# Tuning an antibody Fv against a Roadblock/LAMTOR2 domain protein

The starting design is an antibody Fv that sits across a helix and neighboring loops of a Roadblock/LAMTOR2 domain-containing protein from a Gammaproteobacteria bacterium. All structures and changes in binding described here are computed, not measured.

Target: MSQKIADVLSGFIEINGVKSVALVGRDGFVIESVTTEQVDMEALGAMVATAIGTTELLGKEFNLGPLSQYLVEFDNGKVIITSVGNDILALFADADTVIGGVRFAVKKRLDELLEVL

Starting design: VH: DVQLQESGPSLVKPSQTLSLTCSVTGDSIANQYWSWIRKFPGNRLEYMGYVKPNGSAVYNPSLKSRISITRDTSKNQYYLDLNSVTTEDTATYYCANYNLRYWGQGTLVTVSA VL: DIVLTQSPATLSVTPGNSVSLSCRASQSNNKVLHWYQQKSHESPRLLIKFAHILESGIPSRFSGSGSGTDFTLSINSVETEDFGMYFCQQVFPGQITFGGGTKLEIK

Predicted starting complex, target first:
């Protein structure tokens, strides 16, 4: 089961510029991750869960429906966070990544991830 | 599909600069990461570095200030310059894409007096 | 830095027999380990990605296994076109390193 999840997560790492990917429960527990960098995954899981929870509250306030994607651009990196079933997918990409292509590739691979959950 | 082809001199004298070109067809180089790798006599592979979409590069620390990787998106080419070469730089040089899935044919560069 | 140690350095095999090639990493647990084949006068070709995922177009006689520090490339029923060099390659922590290679040659 976790090896099948790891295999699908590896596909996200193949996206040009993506350095780390994590599947995180809404309690902040990291279900599975694949990374090319040194990352404190437990701390990251907790932070990701908080970020998406706050963003969903914003969506409820304005009646925007379910969260699709949460994209943040920093000077030195980019983060994409999205719901996948009852869980959270978080991707971390290089600052120079062309984000439009990453978002498209993520959308395509989300169905594969759902099938193994 | 993506094809890569190295070109440049096959013989370089010690202390000179080794300069190679990678020509890419089948995809644009503009928004991707592009690599140089070399294979020494004795079949040892060394990852040399890569150029980023913004035109800056990241280098293997062992090559430090001797290496420069640049690109020209209008020609769909990227380049390797290796300064102050010695006979220890004799190798087959390959260009490759970011995840090392597509490789050029390789070009042997011999450094000798 | 991660050092990848491949063994054996040379492996002699009669076509039709099966072989296993070893790659040991000095540090554990990123699963970003890939296997490449390089035949004489050719460029390296990706065979196995992420330790066990077969690259598209690669014959099913190739397989990969392992985790942590110990990884294996297996070739079931070696064919004459399989002779050449095999390299493992890892990305972690943000460095790309290659193993020293295993030469597969006819016995």

Binder residues carry H: (heavy chain) or L: (light chain), and unprefixed residues belong to the target. Numbering is sequential along each chain.

The light chain covers the helix. L:Phe50 lies against Ser10, Ile13 and Glu14, L:Lys49 forms a salt bridge with Glu14, L:His52 hydrogen-bonds to Gln3 and Asp7, and L:Ile53 rests on Asp7. CDR-L3 meets the loop at Thr36 and Gln38. The heavy chain reaches the loops around Asn16 and Asp96, with H:Tyr33 spanning Asn16, Gly17 and Asp94.

## Trial 1: L:Gly94

L:p.Gly94Asn ranks about level with the starting design, which remains the current lead. Asparagine keeps glycine's backbone hydrogen bond to Thr36 and adds no steady contact, while L:His52 loses its packing against Asp7.

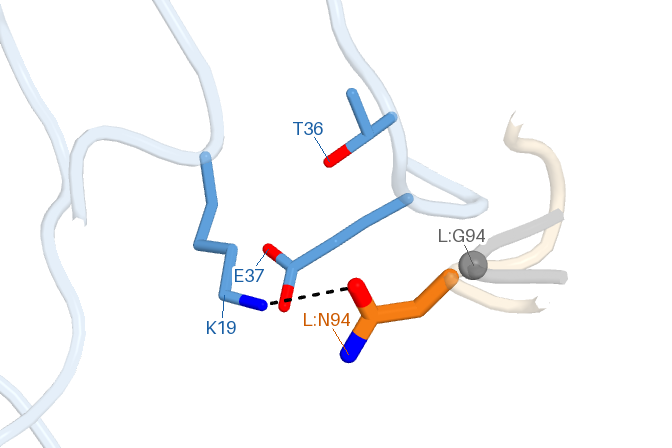
L:p.Gly94Asn, with the old residue in gray, the new one in orange, and target residues Lys19, Thr36 and Glu37 in blue. In every panel, a dashed line is a polar contact in that particular model; the text follows the consensus of the predictions, so the two can differ.

## Trial 2: L:Gly94

L:p.Gly94Ala is computed to be neutral and is not kept. The Thr36 bond survives, and H:Lys52 gains a salt bridge to Asp94. Because the Thr36 bond joins two backbones, it probably tolerates a small side chain.

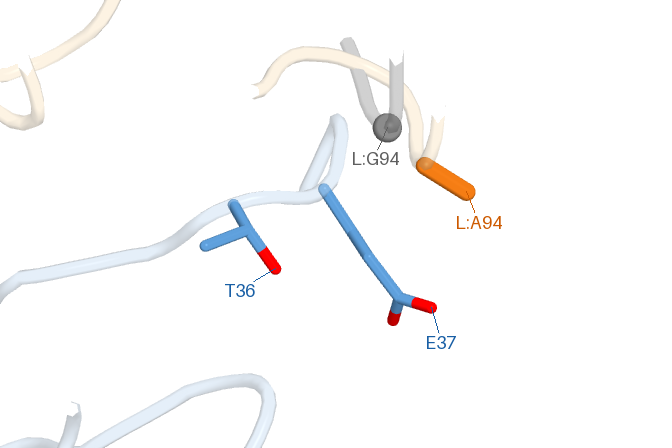
L:p.Gly94Ala beside Thr36 and Glu37.

## Trial 3: H:Tyr98, L:Phe50, L:Val91

Together, H:p.Tyr98Trp, L:p.Phe50His and L:p.Val91Leu rank far lower than the current lead. The original residues touch Glu14 and Asn16, the helix face, and Thr36, respectively. The variant cannot be placed reliably on the target, and no single swap can be blamed.

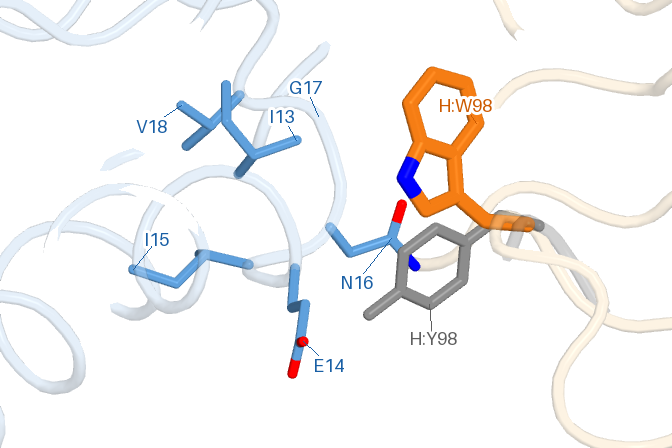
H:p.Tyr98Trp beside the stretch from Ile13 to Val18.

## Trial 4: H:Tyr98

H:p.Tyr98His leaves the modelled interaction about as strong as before and is set aside. Tyrosine bonds to the Glu14 backbone and leans on Asn16, whereas histidine only grazes Asn16. Elsewhere, L:Asn30 gains a bond to the Ser33 backbone and L:His52 loses its Asp7 packing. The tyrosine's hydrogen bond appears dispensable.

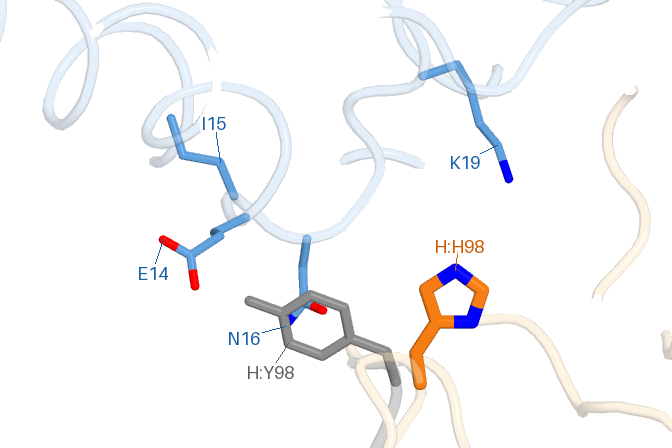
H:p.Tyr98His near Glu14, Asn16 and Lys19.

## Trial 5: L:Ile53

L:p.Ile53Thr is expected to hurt, so isoleucine stays. Threonine is shorter and more polar and may cover Asp7 less well, though the variant's position is too uncertain to confirm this.

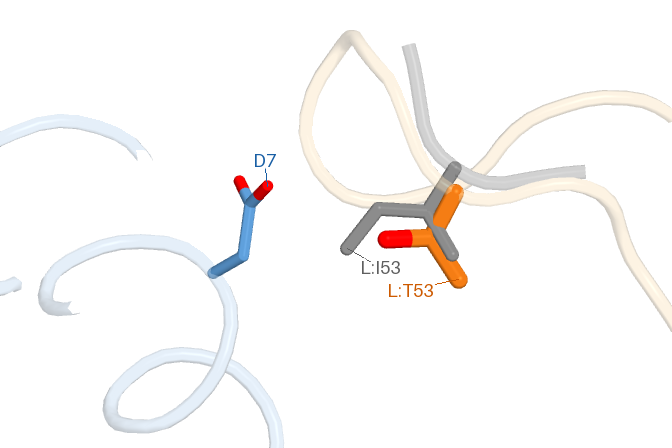
L:p.Ile53Thr next to Asp7.

## Trial 6: L:Ile53

With L:p.Ile53Glu, the modelled interaction gets much weaker, and the swap is dropped. No dependable arrangement emerges. Repulsion is a plausible cause, since a carboxylate replaces hydrocarbon that lies against the acidic Asp7.

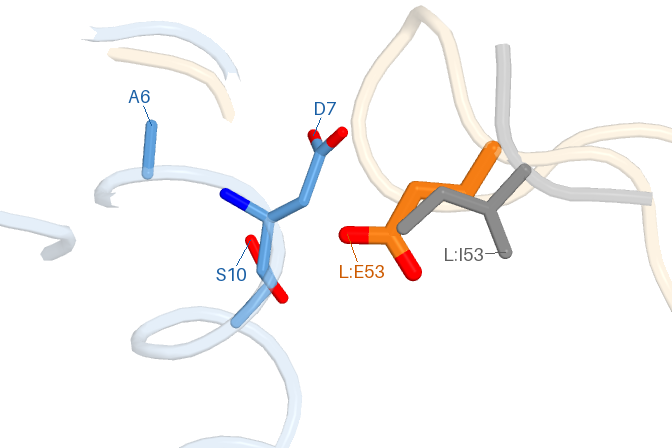
L:p.Ile53Glu with Ala6, Asp7 and Ser10.

## Trial 7: L:Phe50

L:p.Phe50Leu is computed to be strongly unfavorable and is discarded. The phenyl ring spreads over Ser10, Ile13 and Glu14, and with leucine the docking becomes uncertain. A smaller, branched side chain probably cannot replace that broad, flat surface.

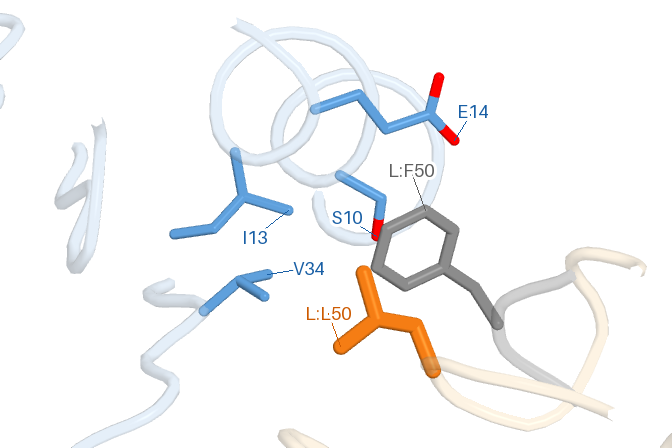
L:p.Phe50Leu facing Ser10, Ile13, Glu14 and Val34.

## Trial 8: H:Tyr33

H:p.Tyr33Glu makes little difference to the ranking, and the current lead stands. Glutamate keeps the Asn16 contact and forms a salt bridge with Lys19, but gives up Gly17 and puts a like charge beside Asp94, tyrosine's hydrogen-bond partner. H:Lys52 and H:Asn54 also lose their bonds to Asp96. The new bridge may offset these losses.

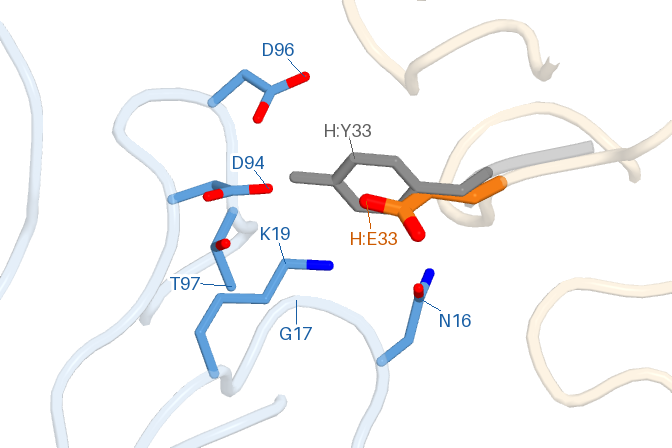
H:p.Tyr33Glu among Asn16, Gly17, Lys19, Asp94 and Asp96.

## Trial 9: L:Lys31, L:Pro93, L:Gly94

The combination of L:p.Lys31Tyr, L:p.Pro93Asn and L:p.Gly94Asn ranks higher and becomes the current lead. L:Tyr31 loses lysine's hydrogen bond to Gln3 and finds no lasting partner. Where proline simply rests on Gln38, L:Asn93 bonds to that residue's backbone and takes over the Thr36 backbone bond, while L:Asn94 bonds to Lys19.

The heavy chain adjusts too: H:Tyr33 gains a bond to Asn16, H:Asn99 bonds to the Glu14 backbone, and H:Lys52 replaces H:Pro53 in packing against Asp96. Replacing proline frees a backbone NH, which may help CDR-L3 pair with the target loop. The credit still belongs to the set, and L:p.Gly94Asn alone is neutral in trial 1.

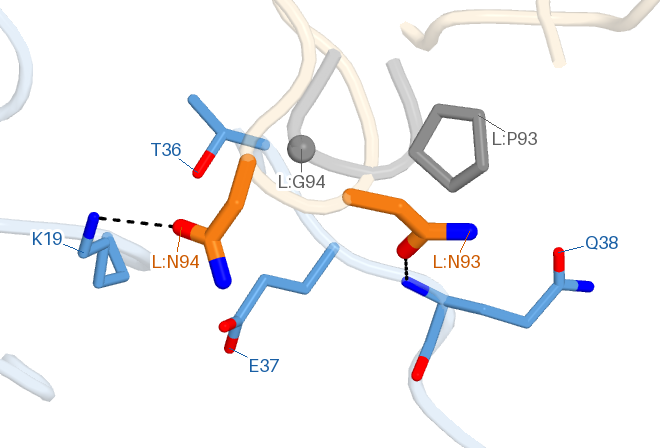
L:p.Pro93Asn and L:p.Gly94Asn with Lys19, Thr36, Glu37 and Gln38.

## Trial 10: H:Tyr98, H:Asn99, L:Asn93

H:p.Tyr98Glu, H:p.Asn99Gly and L:p.Asn93Phe are together expected to hurt badly, and none is kept. H:Tyr98 only brushes the target in the current lead, but the asparagines bond to the backbone at Glu14, Thr36 and Gln38. Disturbing those bonds may matter, although the variant yields no trustworthy structure to check.

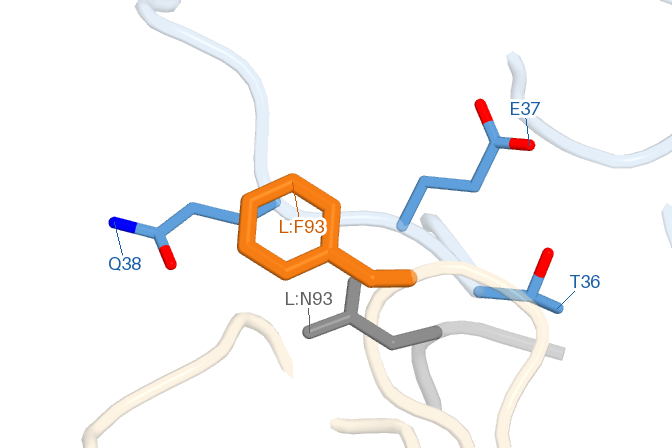
L:p.Asn93Phe alongside Thr36, Glu37 and Gln38.

## Trial 11: H:Tyr33, H:Asn54, L:Phe50

Combining H:p.Tyr33Leu, H:p.Asn54Met and L:p.Phe50Tyr makes the modelled interaction far weaker, so the current lead holds. The swaps remove polar groups facing Asp94 and Asp96 and add a hydroxyl to the ring covering the helix. Any of these could contribute, and the new contacts are unresolved.

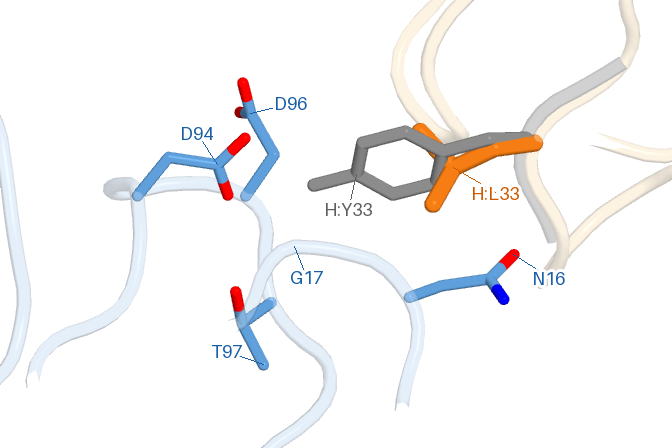
H:p.Tyr33Leu laid onto the current lead's pose, near Asn16, Gly17, Asp94 and Asp96.

## Trial 12: H:Tyr98, L:Ile53, L:Val91

A variant with H:p.Tyr98Arg, L:p.Ile53Leu and L:p.Val91Asn ranks far lower and is dropped. It brings positive charge near Lys19, reshapes the side chain on Asp7, and makes the one on Thr36 polar. Without a settled binding geometry, the cause stays open.

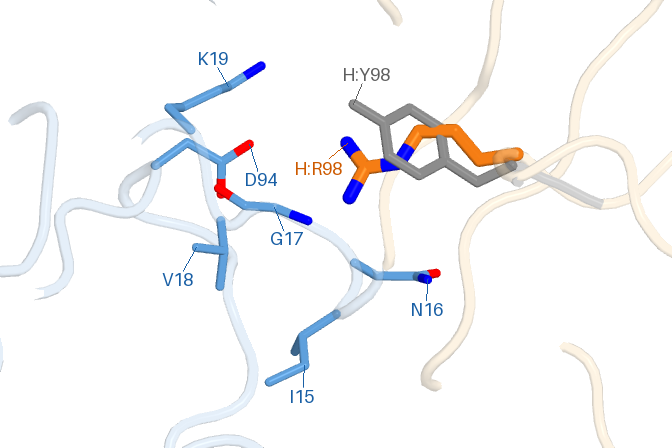
H:p.Tyr98Arg overlaid on the current lead's pose, near Asn16, Gly17, Lys19 and Asp94.

## Trial 13: L:Tyr31, L:Phe92, L:Asn94

As a set, L:p.Tyr31Asp, L:p.Phe92Val and L:p.Asn94Arg are computed to be very unfavorable and are not carried forward. Valine may lose the ring's packing against Glu37 and Gln38, and arginine may repel asparagine's partner Lys19. Both are conjectures, as the complex is poorly defined.

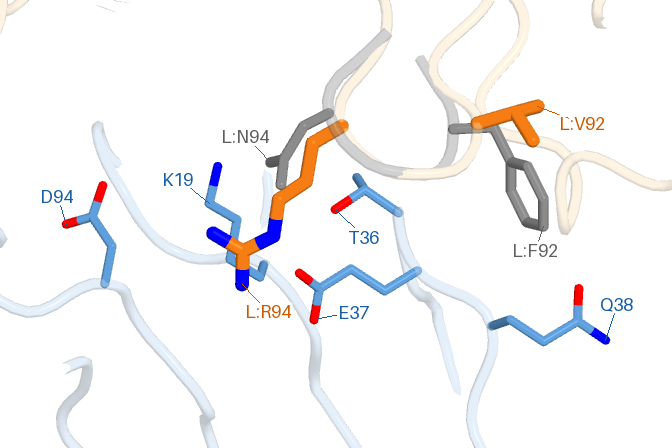
L:p.Phe92Val and L:p.Asn94Arg superimposed on the current lead's pose, with Lys19, Glu37 and Gln38.

## Trial 14: L:Ile53

L:p.Ile53Lys roughly ties with the current lead and is not adopted. Lysine still lies against Asp7 and adds hydrogen bonds to its backbone and to Ser10, but L:His52 loses its Gln3 bond and Asp7 packing. Lysine's hydrocarbon stem probably stands in for isoleucine, with the other changes cancelling out.

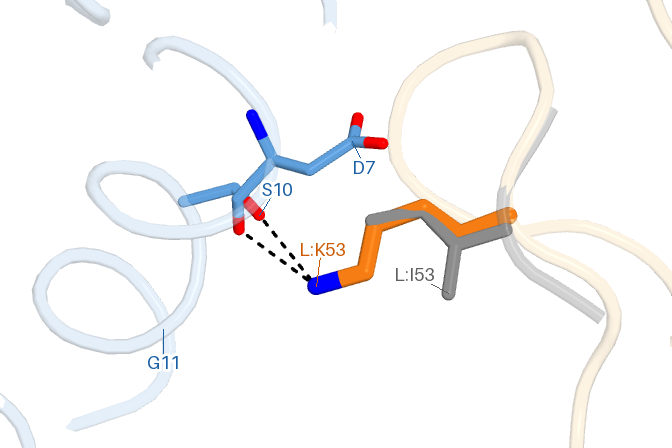
L:p.Ile53Lys beside Asp7, Ser10 and Gly11.

## Trial 15: L:Ile53

L:p.Ile53Phe ranks much lower, and isoleucine is retained. The variant has no well-determined fit. Given the threonine, glutamate and lysine results, the spot beside Asp7 seems to suit an aliphatic chain of sufficient length, and a rigid ring may be too bulky.

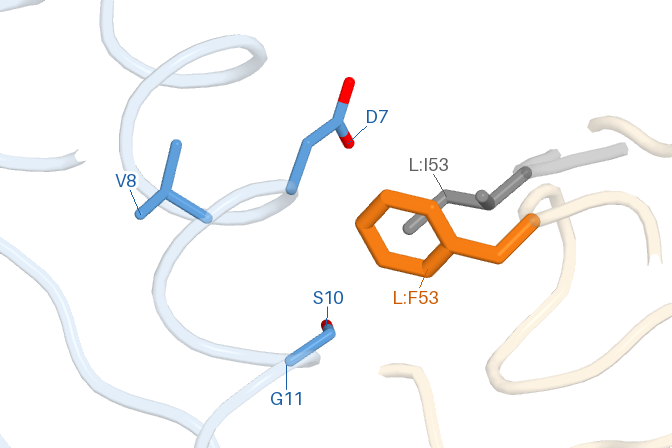
L:p.Ile53Phe near Asp7, Val8, Ser10 and Gly11.

## Trial 16: H:Asn54

H:p.Asn54Asp is expected to help and joins the current lead. Like asparagine, aspartate touches Asp96, though it hydrogen-bonds through its backbone and brings like charges close together. H:Tyr33 and H:Pro53 gain packing against Asp96, while H:Lys52 loses it. The loops may seat better, but the contacts do not fully explain the gain.

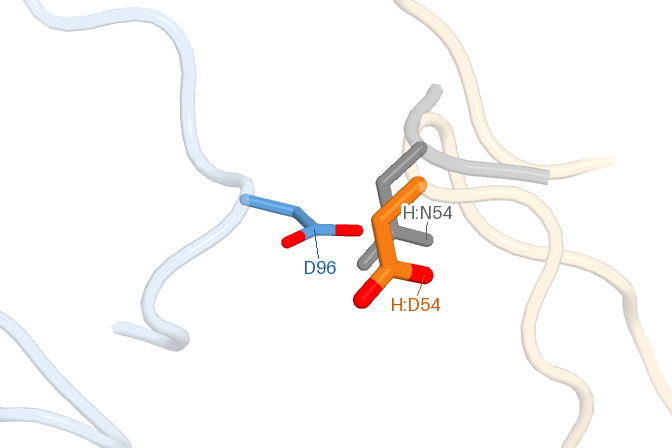
H:p.Asn54Asp next to Asp96.

## Trial 17: H:Pro53

With H:p.Pro53Arg, the modelled interaction gets stronger, and this variant becomes the current lead. Proline merely touches Asp96. Arginine forms a salt bridge and a backbone hydrogen bond with it, bonds to the backbones of Asn16 and Asp96, and lies against Val98.

Nearby, H:Tyr33 moves its hydrogen bond from Asp94 to Asp96, H:Lys52 bridges to Asp94, and H:Asn31 leaves Val98. A long, positive hydrogen-bond donor plausibly suits this acidic loop and may also ease the charge introduced by H:Asp54.

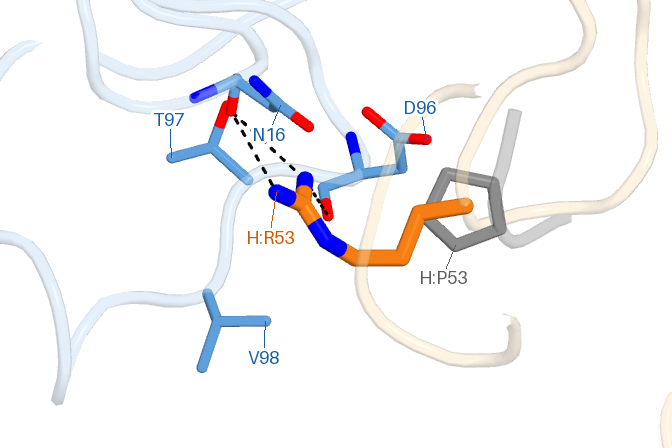
H:p.Pro53Arg with Asn16, Asp96, Thr97 and Val98.

## Trial 18: H:Tyr50

H:p.Tyr50His leaves the ranking essentially unchanged and is not kept. Neither side chain makes lasting contact with the target, which probably explains the indifference.

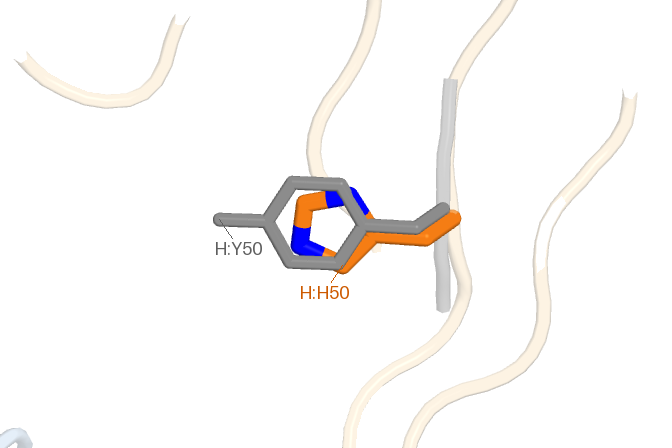
H:p.Tyr50His, with no target residue close enough to draw.

## The final design

The best design is the one from trial 17, which ranks far higher than the start and has a confidently predicted interface. It carries H:p.Pro53Arg, H:p.Asn54Asp, L:p.Lys31Tyr, L:p.Pro93Asn and L:p.Gly94Asn.

Final design: VH: DVQLQESGPSLVKPSQTLSLTCSVTGDSIANQYWSWIRKFPGNRLEYMGYVKRDGSAVYNPSLKSRISITRDTSKNQYYLDLNSVTTEDTATYYCANYNLRYWGQGTLVTVSA VL: DIVLTQSPATLSVTPGNSVSLSCRASQSNNYVLHWYQQKSHESPRLLIKFAHILESGIPSRFSGSGSGTDFTLSINSVETEDFGMYFCQQVFNNQITFGGGTKLEIK

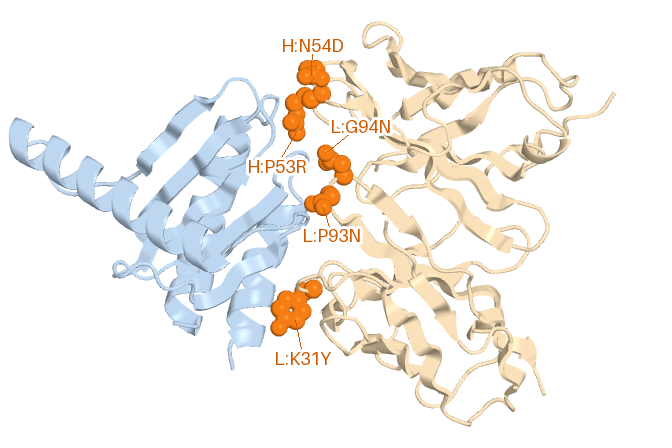
The final complex, with the target in pale blue, the binder in pale orange, and side chains that differ from the start as orange spheres.

## What this target wants from a binder

On the helix, the predictions favor a flat, nonpolar ring at L:Phe50 and an aliphatic side chain at L:Ile53, where lysine is also tolerated. L:Lys49 and H:Arg101 supply positive charge to Glu14, though neither is varied here.

At the Asp94–Asp96 loop, they favor H:Arg53 beside H:Asp54, supported by H:Lys52 and H:Tyr33, so charge matching alone is an incomplete guide. Along Thr36 to Gln38 and at Lys19, they favor the small hydrogen-bonding residues L:Asn93 and L:Asn94, introduced together with L:Tyr31, while L:Val91 and L:Phe92 provide packing.

The predictions argue against leucine in place of L:Phe50, and against threonine, glutamate or phenylalanine in place of L:Ile53. They also suggest caution with simultaneous swaps, since every combination that replaces an aromatic residue at the interface ranks far lower.